# Side-chain replacements in a minibinder against ABC-three component system middle component 2

A phenylalanine near the start of the target chain presents its ring to both helices of a 72-residue minibinder. The target is ABC-three component system middle component 2, from Alphaproteobacteria. Every structure and outcome here is computed, and none is measured.

Target sequence: MMIDKNSLTFNSPFEAGVRAVALLGSAYPEGYDIQRLVAFDYLLVRTSILDGPTDLHPPAPIQPPATEVRRKIVQDALHLMMTRDLVQRDITEEGFTYRAGETAAMFLEALSTPYISALKERAQWLTAQFSEWDEVTFDQFMRELLDKWIVEFQDEELDDERFRR

Starting binder: QKLSKKTIKELKKLFKYMKALSALIELLKEELEDSDGSNSTESKYFKELLSEAKSKGKFYSDKLKKLLKKHQ

Backbone model:
């Protein structure tokens, strides 16, 4: 079995942490709350959803970006990276936001594999698409996109001839 | 005793590189300790990353030593 990049980059706190650092490094000096980071973590490897670069991960059954399980993975990753000063948490009137730490760029530079290079490119693309969007506007966009995904995949799975076997 | 602003800037940059590499090395060691498959393709991949990070760490450590020795 090719232990594909999905297995190497999908569930461990280190791999989720690298994705978070890539996103925050690309957005610097902008910071993101946890809801934005959970949504971005999902989209980062599935940029074709937004007519962006080709997906880094193969197609999978739909999972809502803000599921409890996915949120915990991102939270644990952020905590891990905060202990290494790669992510910095700010306290605002609206709650916690996260920004790249001072060594984040150098950390990503030290990771020079083809997968990490592609990840950095997609992080740069993704964060640019939503540059300076406030969280309310972004949350509304994601809710509408999520509704479209659930309906589209639900109808496709229900209408798929394979489900009649 | 007296260090130029240029030398101080270079030292700060080298310390940041070494801090980033230290973080990467520690994270990779923890990932390898948590791995269930010590001989898996994933474990081999992380071991290669760890080896490269240590080599870069030595390179920047040697560079730092040379810089400090030059200004003694």
């Amino acid at each position: 079995m090719m232990i594909d990049k999905n297995s190497l980059t999908f569930n461990s706190p280190f791999e989720a942490g690298v994705r978070a650092v890539a996103l925050l490094g690309s957005a610097y000096p902008e910071g993101y709350d946890i809801q934005r980071l959970v949504a971005f973590d999902y989209l980062l490897v599935r940029t074709s959803i937004l007519d962006g670069p080709t997906d880094l991960h193969p197609p999978a059954p739909i999972q809502p970006p803000a599921t409890e399980v996915r949120r915990k993975i991102v939270q644990d990753a952020l905590h891990l990276m905060m202990t290494r000063d790669l992510v910095q948490r700010d306290i605002t009137e609206e709650g916690f936001t996260y920004r790249a730490g001072e060594t984040a760029a150098m950390f990503l530079e030290a990771l020079s594999t083809p997968y990490i290079s592609a990840l950095k490119e997609r992080a740069q693309w993704l964060t640019a698409q939503f540059s300076e969007w406030d969280e309310v506007t972004f949350d509304q966009f994601m809710r509408e996109l999520l509704d479209k995904w659930i309906v589209e995949f639900q109808d496709e799975e229900l209408d798929d001839e394979r489900f009649r076997r | 005793q007296k260090l130029s602003k240029k030398t101080i800037k270079e030292l700060k940059k080298l310390f940041k590189y070494m801090k980033a590499l230290s973080a990467l090395i520690e994270l990779l060691k923890e990932e390898l300790e948590d791995s269930d498959g010590s001989n898996s393709t994933e474990s081999k991949y992380f071991k290669e990353l760890l080896s490269e990070a240590k080599s870069k760490g030595k390179f920047y450590s040697d560079k730092l030593k040379k810089l400090l020795k030059k200004h003694q």

That ring, target Phe14, forms a nonpolar patch with Leu80, Met81, Phe107 and Leu111. The binder's first helix crosses the patch and reaches target Arg84 and Met106, while its second helix runs past target Ala110 and Thr113. All replacements are in the binder. Each mutant is built on the running best, and its replacements carry forward only if it scores higher.

## Mutant 1: L28I, E31T, F46N

With L28I, E31T and F46N, the modelled interaction gets weaker. In the starting binder, Leu28 and Phe46 rest against target Phe14, and binder Glu31 hydrogen-bonds to target Ser12. The mutant cannot be placed reliably. Losing nonpolar cover around the target ring is a plausible cause, but the replacements cannot be separated.

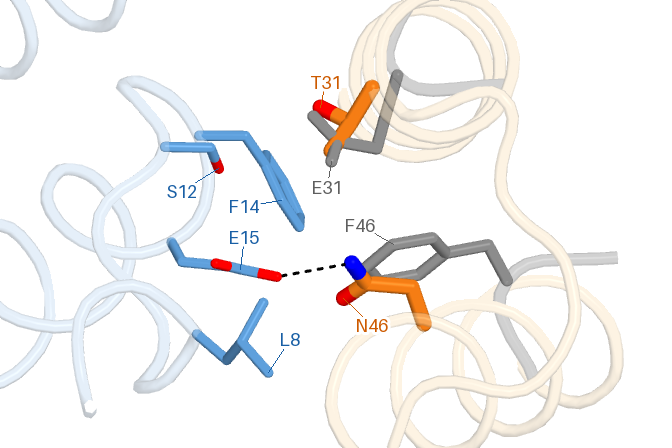
F46N and E31T, with old side chains gray and new ones orange, beside target Leu8, Ser12, Phe14 and Glu15 in blue. In every panel, a dashed line is a polar contact in that particular model; the description keeps to bonds found in a majority of the models.

## Mutant 2: K56Y

K56Y alone scores below the starting design. Binder Lys56, on the second helix, donates a hydrogen bond to the backbone of target Ala110. A rigid tyrosine may be unable to reproduce that bond, though no dependable binding geometry emerges to test the idea.

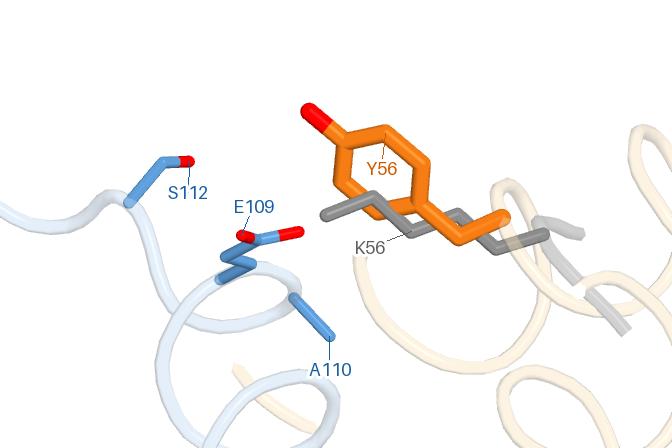
K56Y near target Glu109, Ala110 and Ser112.

## Mutant 3: K16L, Y45H

The calculation favors K16L with Y45H, and this mutant becomes the running best. On the first helix, binder Lys16 lies against target Met106; leucine keeps that contact and adds target Glu102. On the second, binder Tyr45 contacts target Leu8 and Thr113, whereas histidine only grazes Thr113. Better nonpolar packing at position 16 is a reasonable inference, although neither replacement is tested alone.

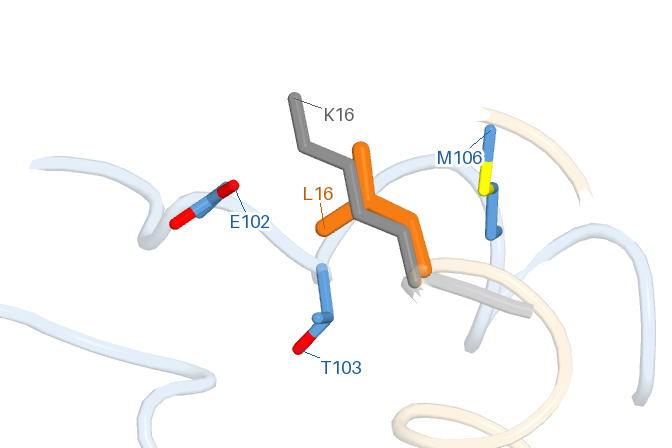
K16L beside target Glu102, Thr103 and Met106.

## Mutant 4: L24A, N39D

Together, L24A and N39D are predicted to destabilize the complex. Binder Leu24 reaches target Phe14, Phe107, Ala110 and Leu111, while alanine retains only Phe107. Binder Leu27 and Glu30 also lose hold of target Arg84, suggesting that the first helix shifts. Binder loop residue 39 makes no lasting contact in either form, but an indirect effect from it remains possible.

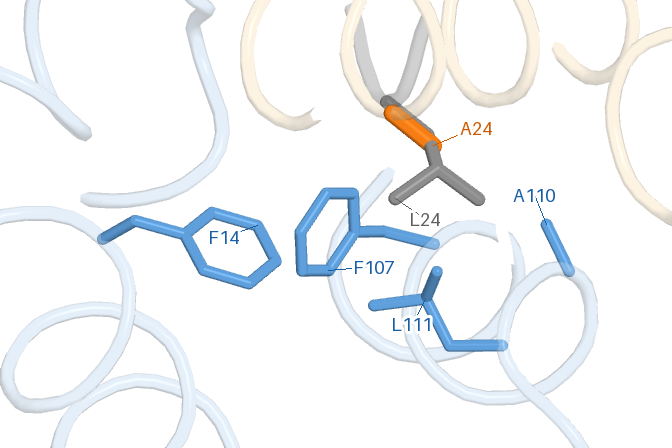
L24A among target Phe14, Phe107, Ala110 and Leu111.

## Mutant 5: Y17S, L28V, G57Y

The mutant carrying Y17S, L28V and G57Y is expected to be a weaker binder. Binder Tyr17 leans on target Met106, which the small serine hardly reaches. Binder Val28 still meets target Phe14, and binder residue 57 stays off the interface. Uncovering the methionine is the most visible candidate for the loss.

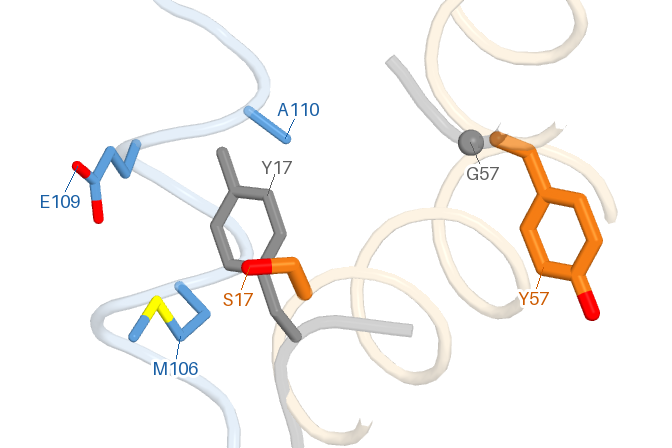
Y17S and G57Y with target Met106, Glu109 and Ala110.

## Mutant 6: K12R, L21A

K12R with L21A scores about level with the running best, so neither is kept. Binder Arg12 forms a salt bridge to target Glu102 that lysine does not, while shortening binder Leu21 removes its contact with target Ala110. Binder Tyr17 also gains a hydrogen bond to target Glu109. The gains and the loss may cancel.

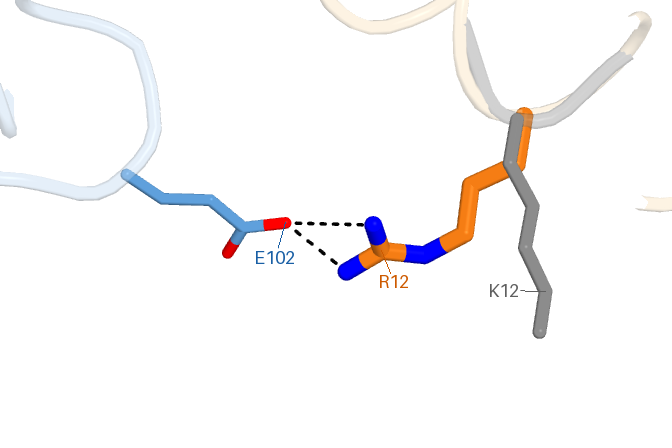
K12R and target Glu102.

## Mutant 7: L21A, D34A, K56Y, G57Y

Combining L21A, D34A, K56Y and G57Y makes the modelled interaction stronger, and all four enter the running best. Binder Tyr56 exchanges lysine's backbone hydrogen bond for packing against target Glu109 and Ala110. Binder Ala21 gives up the leucine's contact with that same target alanine, and binder residues 34 and 57 remain out of steady contact.

K56Y is disfavored alone in mutant 2, so its surroundings matter. Perhaps trimming binder Leu21 makes room for the ring, and alanine at 34 may also suit a helix better than aspartate.

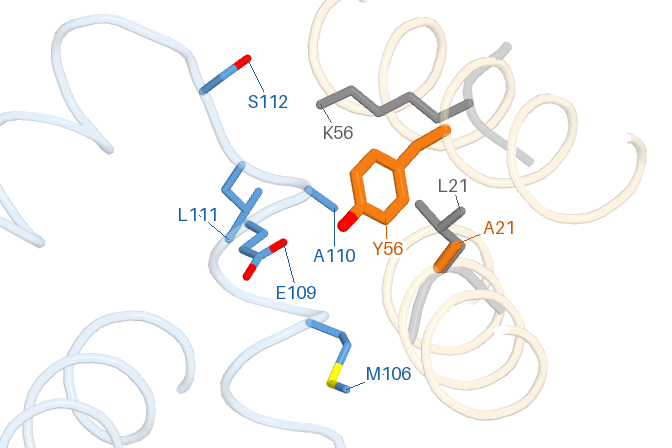
K56Y and L21A near target Met106, Glu109, Ala110, Leu111 and Ser112.

## Mutant 8: L16N, D36S

L16N and D36S leave the modelled interaction essentially unchanged, and the running best stands. Binder Asn16 keeps leucine's contact with target Met106, touches Thr103 and hydrogen-bonds to Glu102. Binder loop residue 36 stays clear of the target. A polar bond can apparently stand in for some nonpolar packing at this edge of the site.

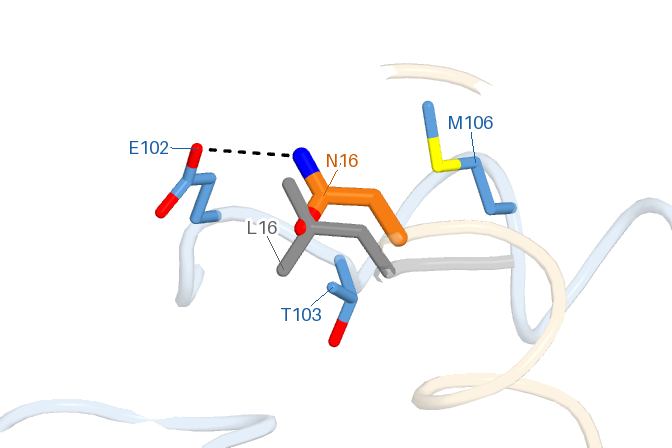
L16N beside target Glu102, Thr103 and Met106.

## Mutant 9: K13Q, A20H, L24Y

K13Q, A20H and L24Y together score far below the running best. Binder Lys13 only brushes target Met106, but binder Ala20 and Leu24 sit directly against target Phe107 and its neighbors. Larger, partly polar rings probably crowd this close approach of the first helix. The mutant has no trustworthy placement, so that reading rests on the earlier contacts.

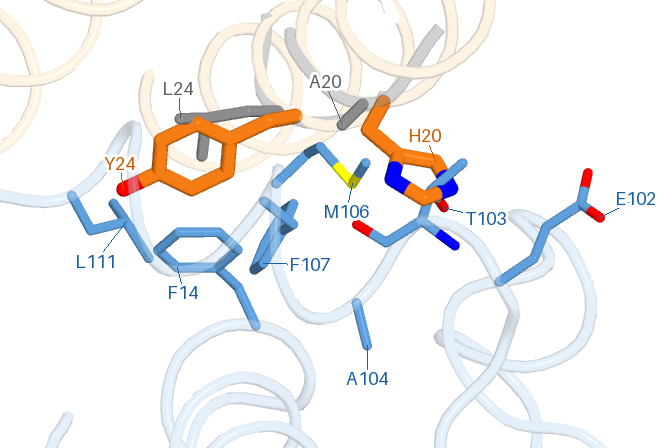
L24Y and A20H laid onto the earlier design's pose, with target residues including Phe14, Met106, Phe107 and Leu111.

## Mutant 10: K6E, Y17S, E30D

The calculation disfavors the combination of K6E, Y17S and E30D. Binder Ser17 loses tyrosine's hydrogen bond to target Glu109 and most of its contact with Met106. Binder Asp30 preserves the salt bridge to target Arg84, though binder Glu26 loses its own, and binder residue 6 makes no steady contact. Both mutants containing Y17S so far fall behind, which suggests that serine is too short here.

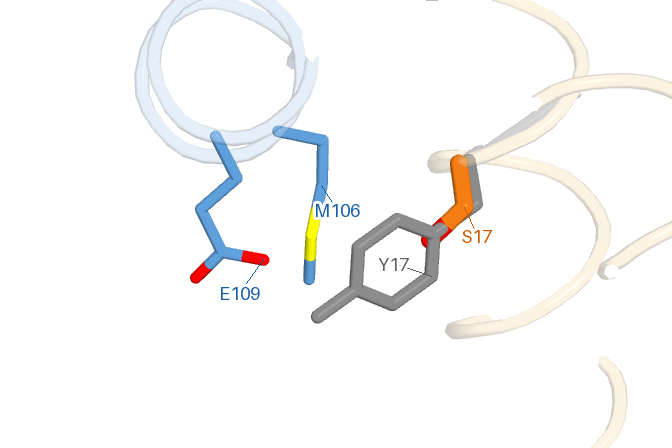
Y17S with target Met106 and Glu109.

## Mutant 11: Y17G, E30P, H45M, F46L

Predicted binding weakens with Y17G, E30P, H45M and F46L. Binder Gly17 nearly lets go of target Met106, binder Pro30 loses the bridge to target Arg84, and binder Leu46 lacks phenylalanine's contacts with target Phe14 and Glu15. New packing by binder Met45 against target Thr113 and Tyr115 does not rescue the mutant. Glycine and proline both tend to destabilize helices, so the first helix itself may suffer.

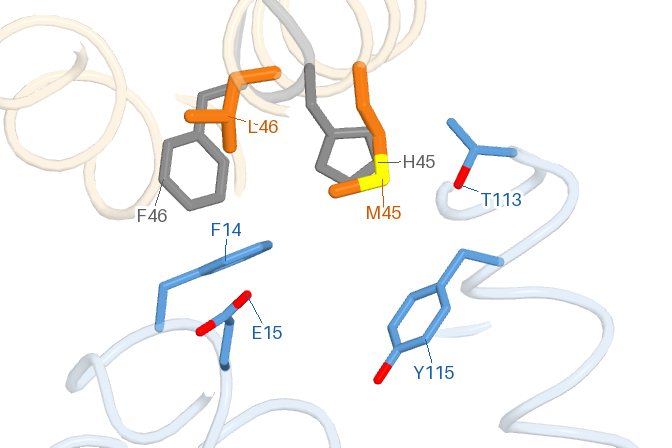
F46L and H45M near target Phe14, Glu15, Thr113 and Tyr115.

## Mutant 12: A20T, E30Y, E31H, E42I

With A20T, E30Y, E31H and E42I, the design is expected to be a far weaker binder. The calculation finds no convincing way to seat it. Beforehand, binder Glu30 pairs with target Arg84, and binder Glu31 hydrogen-bonds to target Ser12. Both carboxylates disappear, and a branched threonine may fit poorly where binder Ala20 meets target Met106 and Phe107. Any relief from removing binder Glu42's negative charge near target Glu15 appears to be outweighed.

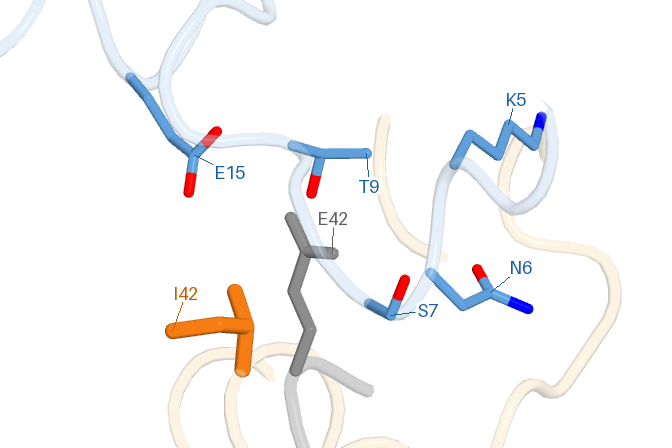
E42I laid onto the earlier design's pose, near target Lys5, Asn6, Ser7, Thr9 and Glu15.

## Mutant 13: E26D, Y56E

E26D plus Y56E scores below the running best. Binder Asp26 maintains the salt bridge to target Arg84. Binder Glu56 still touches target Ala110 but loses tyrosine's packing against Glu109. Position 56 seems the likelier cause, since it trades a broad ring for a negative charge near an acidic target residue.

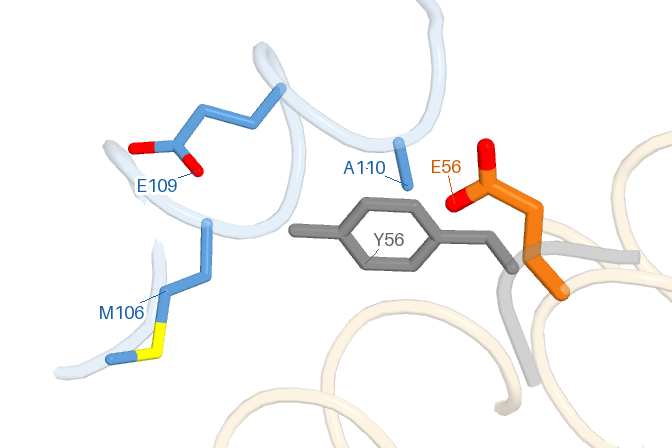
Y56E beside target Met106, Glu109 and Ala110.

## Mutant 14: Y17N, E42Y, E52Y, Y56I

Y17N, E42Y, E52Y and Y56I are predicted to destabilize the complex severely. Binder Asn17 and Ile56 retain target Met106 and Ala110, respectively, but both lose target Glu109. Binder Tyr52 forfeits glutamate's hydrogen bond to target Ser112. Binder Tyr42 settles against target Glu15 as binder Phe46 leaves it, and binder Ala23 and Glu26 disengage from target Arg84. The losses span both helices and cannot be assigned to one replacement.

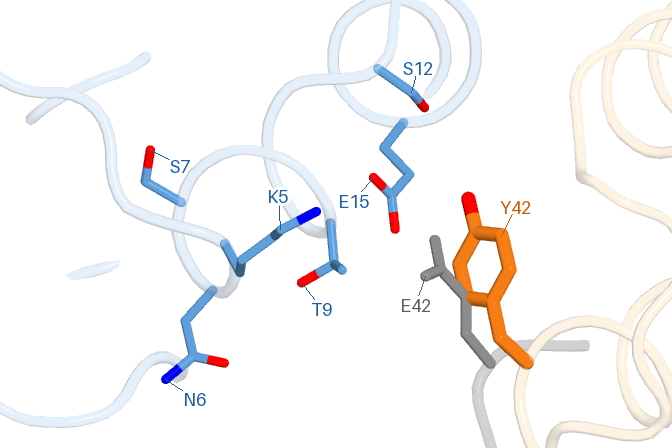
E42Y with target residues including Ser7, Thr9, Ser12 and Glu15.

## Mutant 15: L24A

On its own, L24A is predicted to stabilize the complex, and it joins the running best. Binder Ala24 keeps target Phe107 and Leu111 while giving up Phe14 and Ala110. Elsewhere, binder Ala20, His45 and Glu48 gain contacts with target Thr103, Tyr115 and Thr113, respectively. The smaller side chain may let both helices settle more snugly.

In mutant 4, the same replacement comes with N39D and precedes the changes of mutant 7. Either difference could account for the opposite outcome.

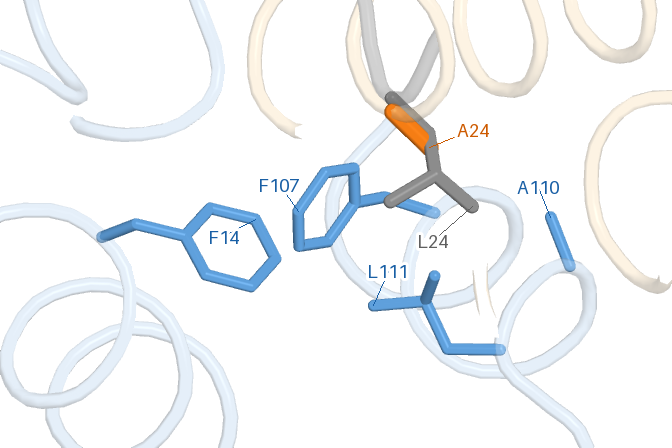
L24A facing target Phe14, Phe107, Ala110 and Leu111.

## Mutant 16: Q1S, K12R, Y17K

The modelled interaction gets stronger with Q1S, K12R and Y17K, which all carry forward. Binder Arg12 gains a salt bridge to target Glu102. Binder Lys17 preserves tyrosine's contact with target Met106 and forms a salt bridge to Glu109, while binder residue 1 stays uninvolved. Unlike serine or glycine, lysine offers both a long hydrocarbon stem and a positive tip. Matching this acidic edge plausibly explains the gain, though K12R brings no net benefit in mutant 6.

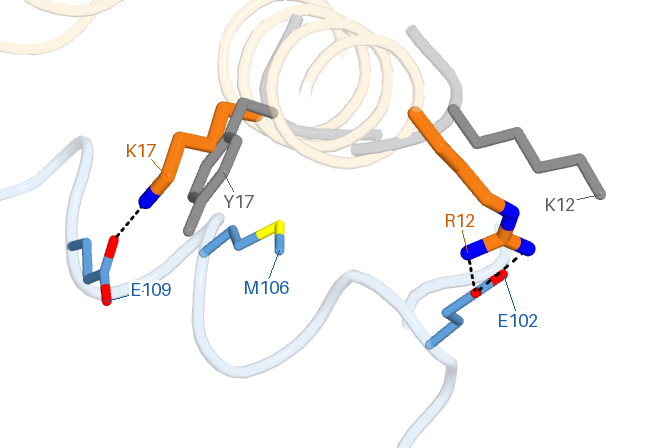
Y17K and K12R with target Glu102, Met106 and Glu109.

## Mutant 17: L16Y, K19R, Y56R

L16Y, K19R and Y56R are heavily disfavored as a set. Binder Arg19 loses lysine's salt bridge to target Asp85 and only skims Glu102 and Thr103. Binder Tyr16 adds a hydrogen bond to target Glu102 but loses Thr103. Binder Arg56 bonds to the backbone of target Glu109 without tyrosine's packing against that residue. The new hydrogen bonds seem a poor exchange, and conserving a charge does not guarantee conserving its salt bridge.

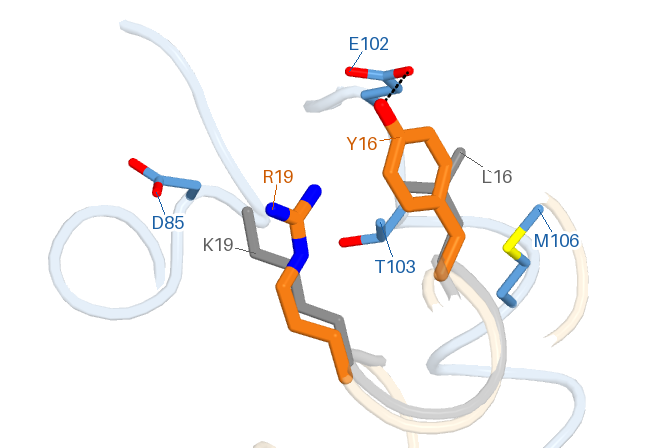
L16Y and K19R near target Asp85, Glu102, Thr103 and Met106.

## Mutant 18: E42Y, E52M

E42Y with E52M makes no clear difference to predicted binding, and neither is adopted. Binder Tyr42 replaces a like-charge approach to target Glu15 with a hydrogen bond, and binder Met52 extends its contact from target Ser112 to Thr113. However, binder His45 loses target Tyr115, and binder Glu48 and Leu49 lose target Thr113. The second helix appears simply to trade contacts.

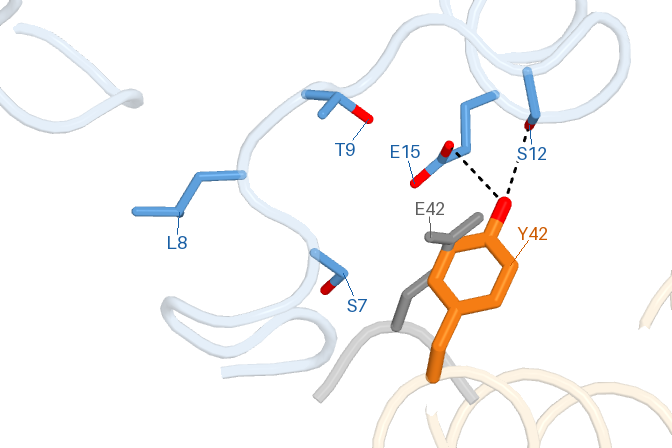
E42Y beside target Ser7, Leu8, Thr9, Ser12 and Glu15.

## Mutant 19: F46L, K69R

The mutant with F46L and K69R scores roughly the same as the running best, which is retained. Binder Leu46 still covers target Phe14, though it no longer reaches Glu15, and binder residue 69 has no steady partner. An aromatic ring at position 46 seems dispensable in this background.

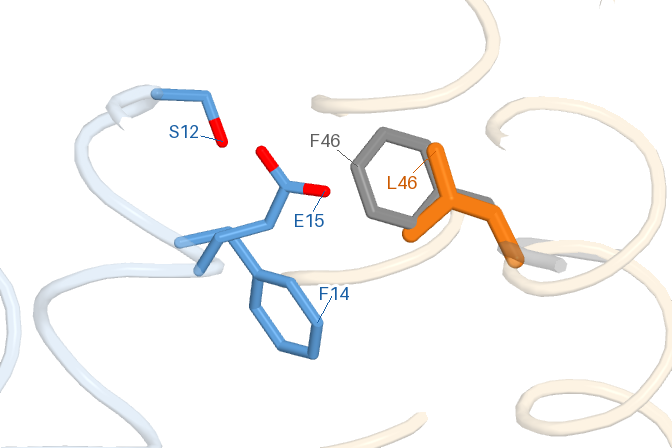
F46L near target Ser12, Phe14 and Glu15.

## The final design

Mutant 16 is the overall best and scores far above the starting binder. It carries Q1S, K12R, K16L, Y17K, L21A, L24A, D34A, Y45H, K56Y and G57Y, and its interface is predicted with confidence.

Final binder: SKLSKKTIKELRKLFLKMKAASAAIELLKEELEASDGSNSTESKHFKELLSEAKSYYKFYSDKLKKLLKKHQ

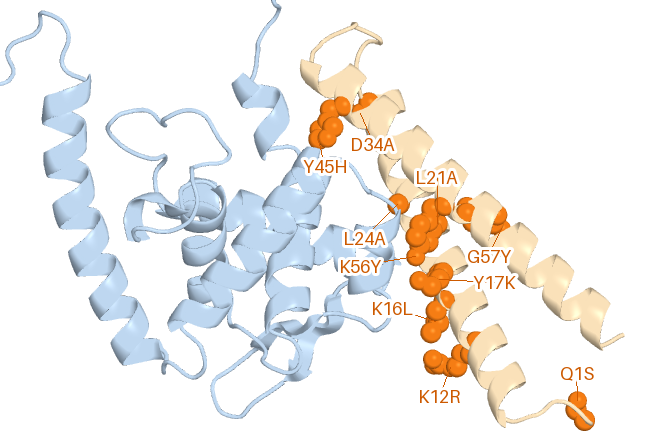
The whole final complex, with the target pale blue, the binder pale orange and side chains that differ from the start as orange spheres.

## What this target wants from a binder

The predictions favor a first helix with a compact nonpolar face. Binder Ala20 and Ala24 lie against target Phe107, binder Leu27 spans the central patch, and binder Leu28 covers target Phe14. Alanine beats leucine at binder position 24 in the later background, but that preference may depend on the surrounding residues.

Around this core, the favored designs match the target's charges. Binder Arg12, Lys17 and Lys19 pair with target Glu102, Glu109 and Asp85, respectively, and binder Glu26 and Glu30 pair with target Arg84. Binder position 17 does best with a side chain that reaches both target Met106 and Glu109, while position 16 accepts leucine or asparagine.

On the second helix, the calculation favors binder Tyr56 against target Glu109 and Ala110 when it arrives with L21A, D34A and G57Y. Binder position 46 can take phenylalanine or leucine beside target Phe14. Binder residues 45, 48, 49, 52 and 53 follow the target stretch from Ala110 to Tyr115.

The predictions argue against bulkier side chains at binder positions 20 and 24, very short ones at 17, an acid at 56, proline within the first helix, and loss of the bridges to target Arg84 or Asp85. These cautions come from mutants with several replacements, so each remains an inference.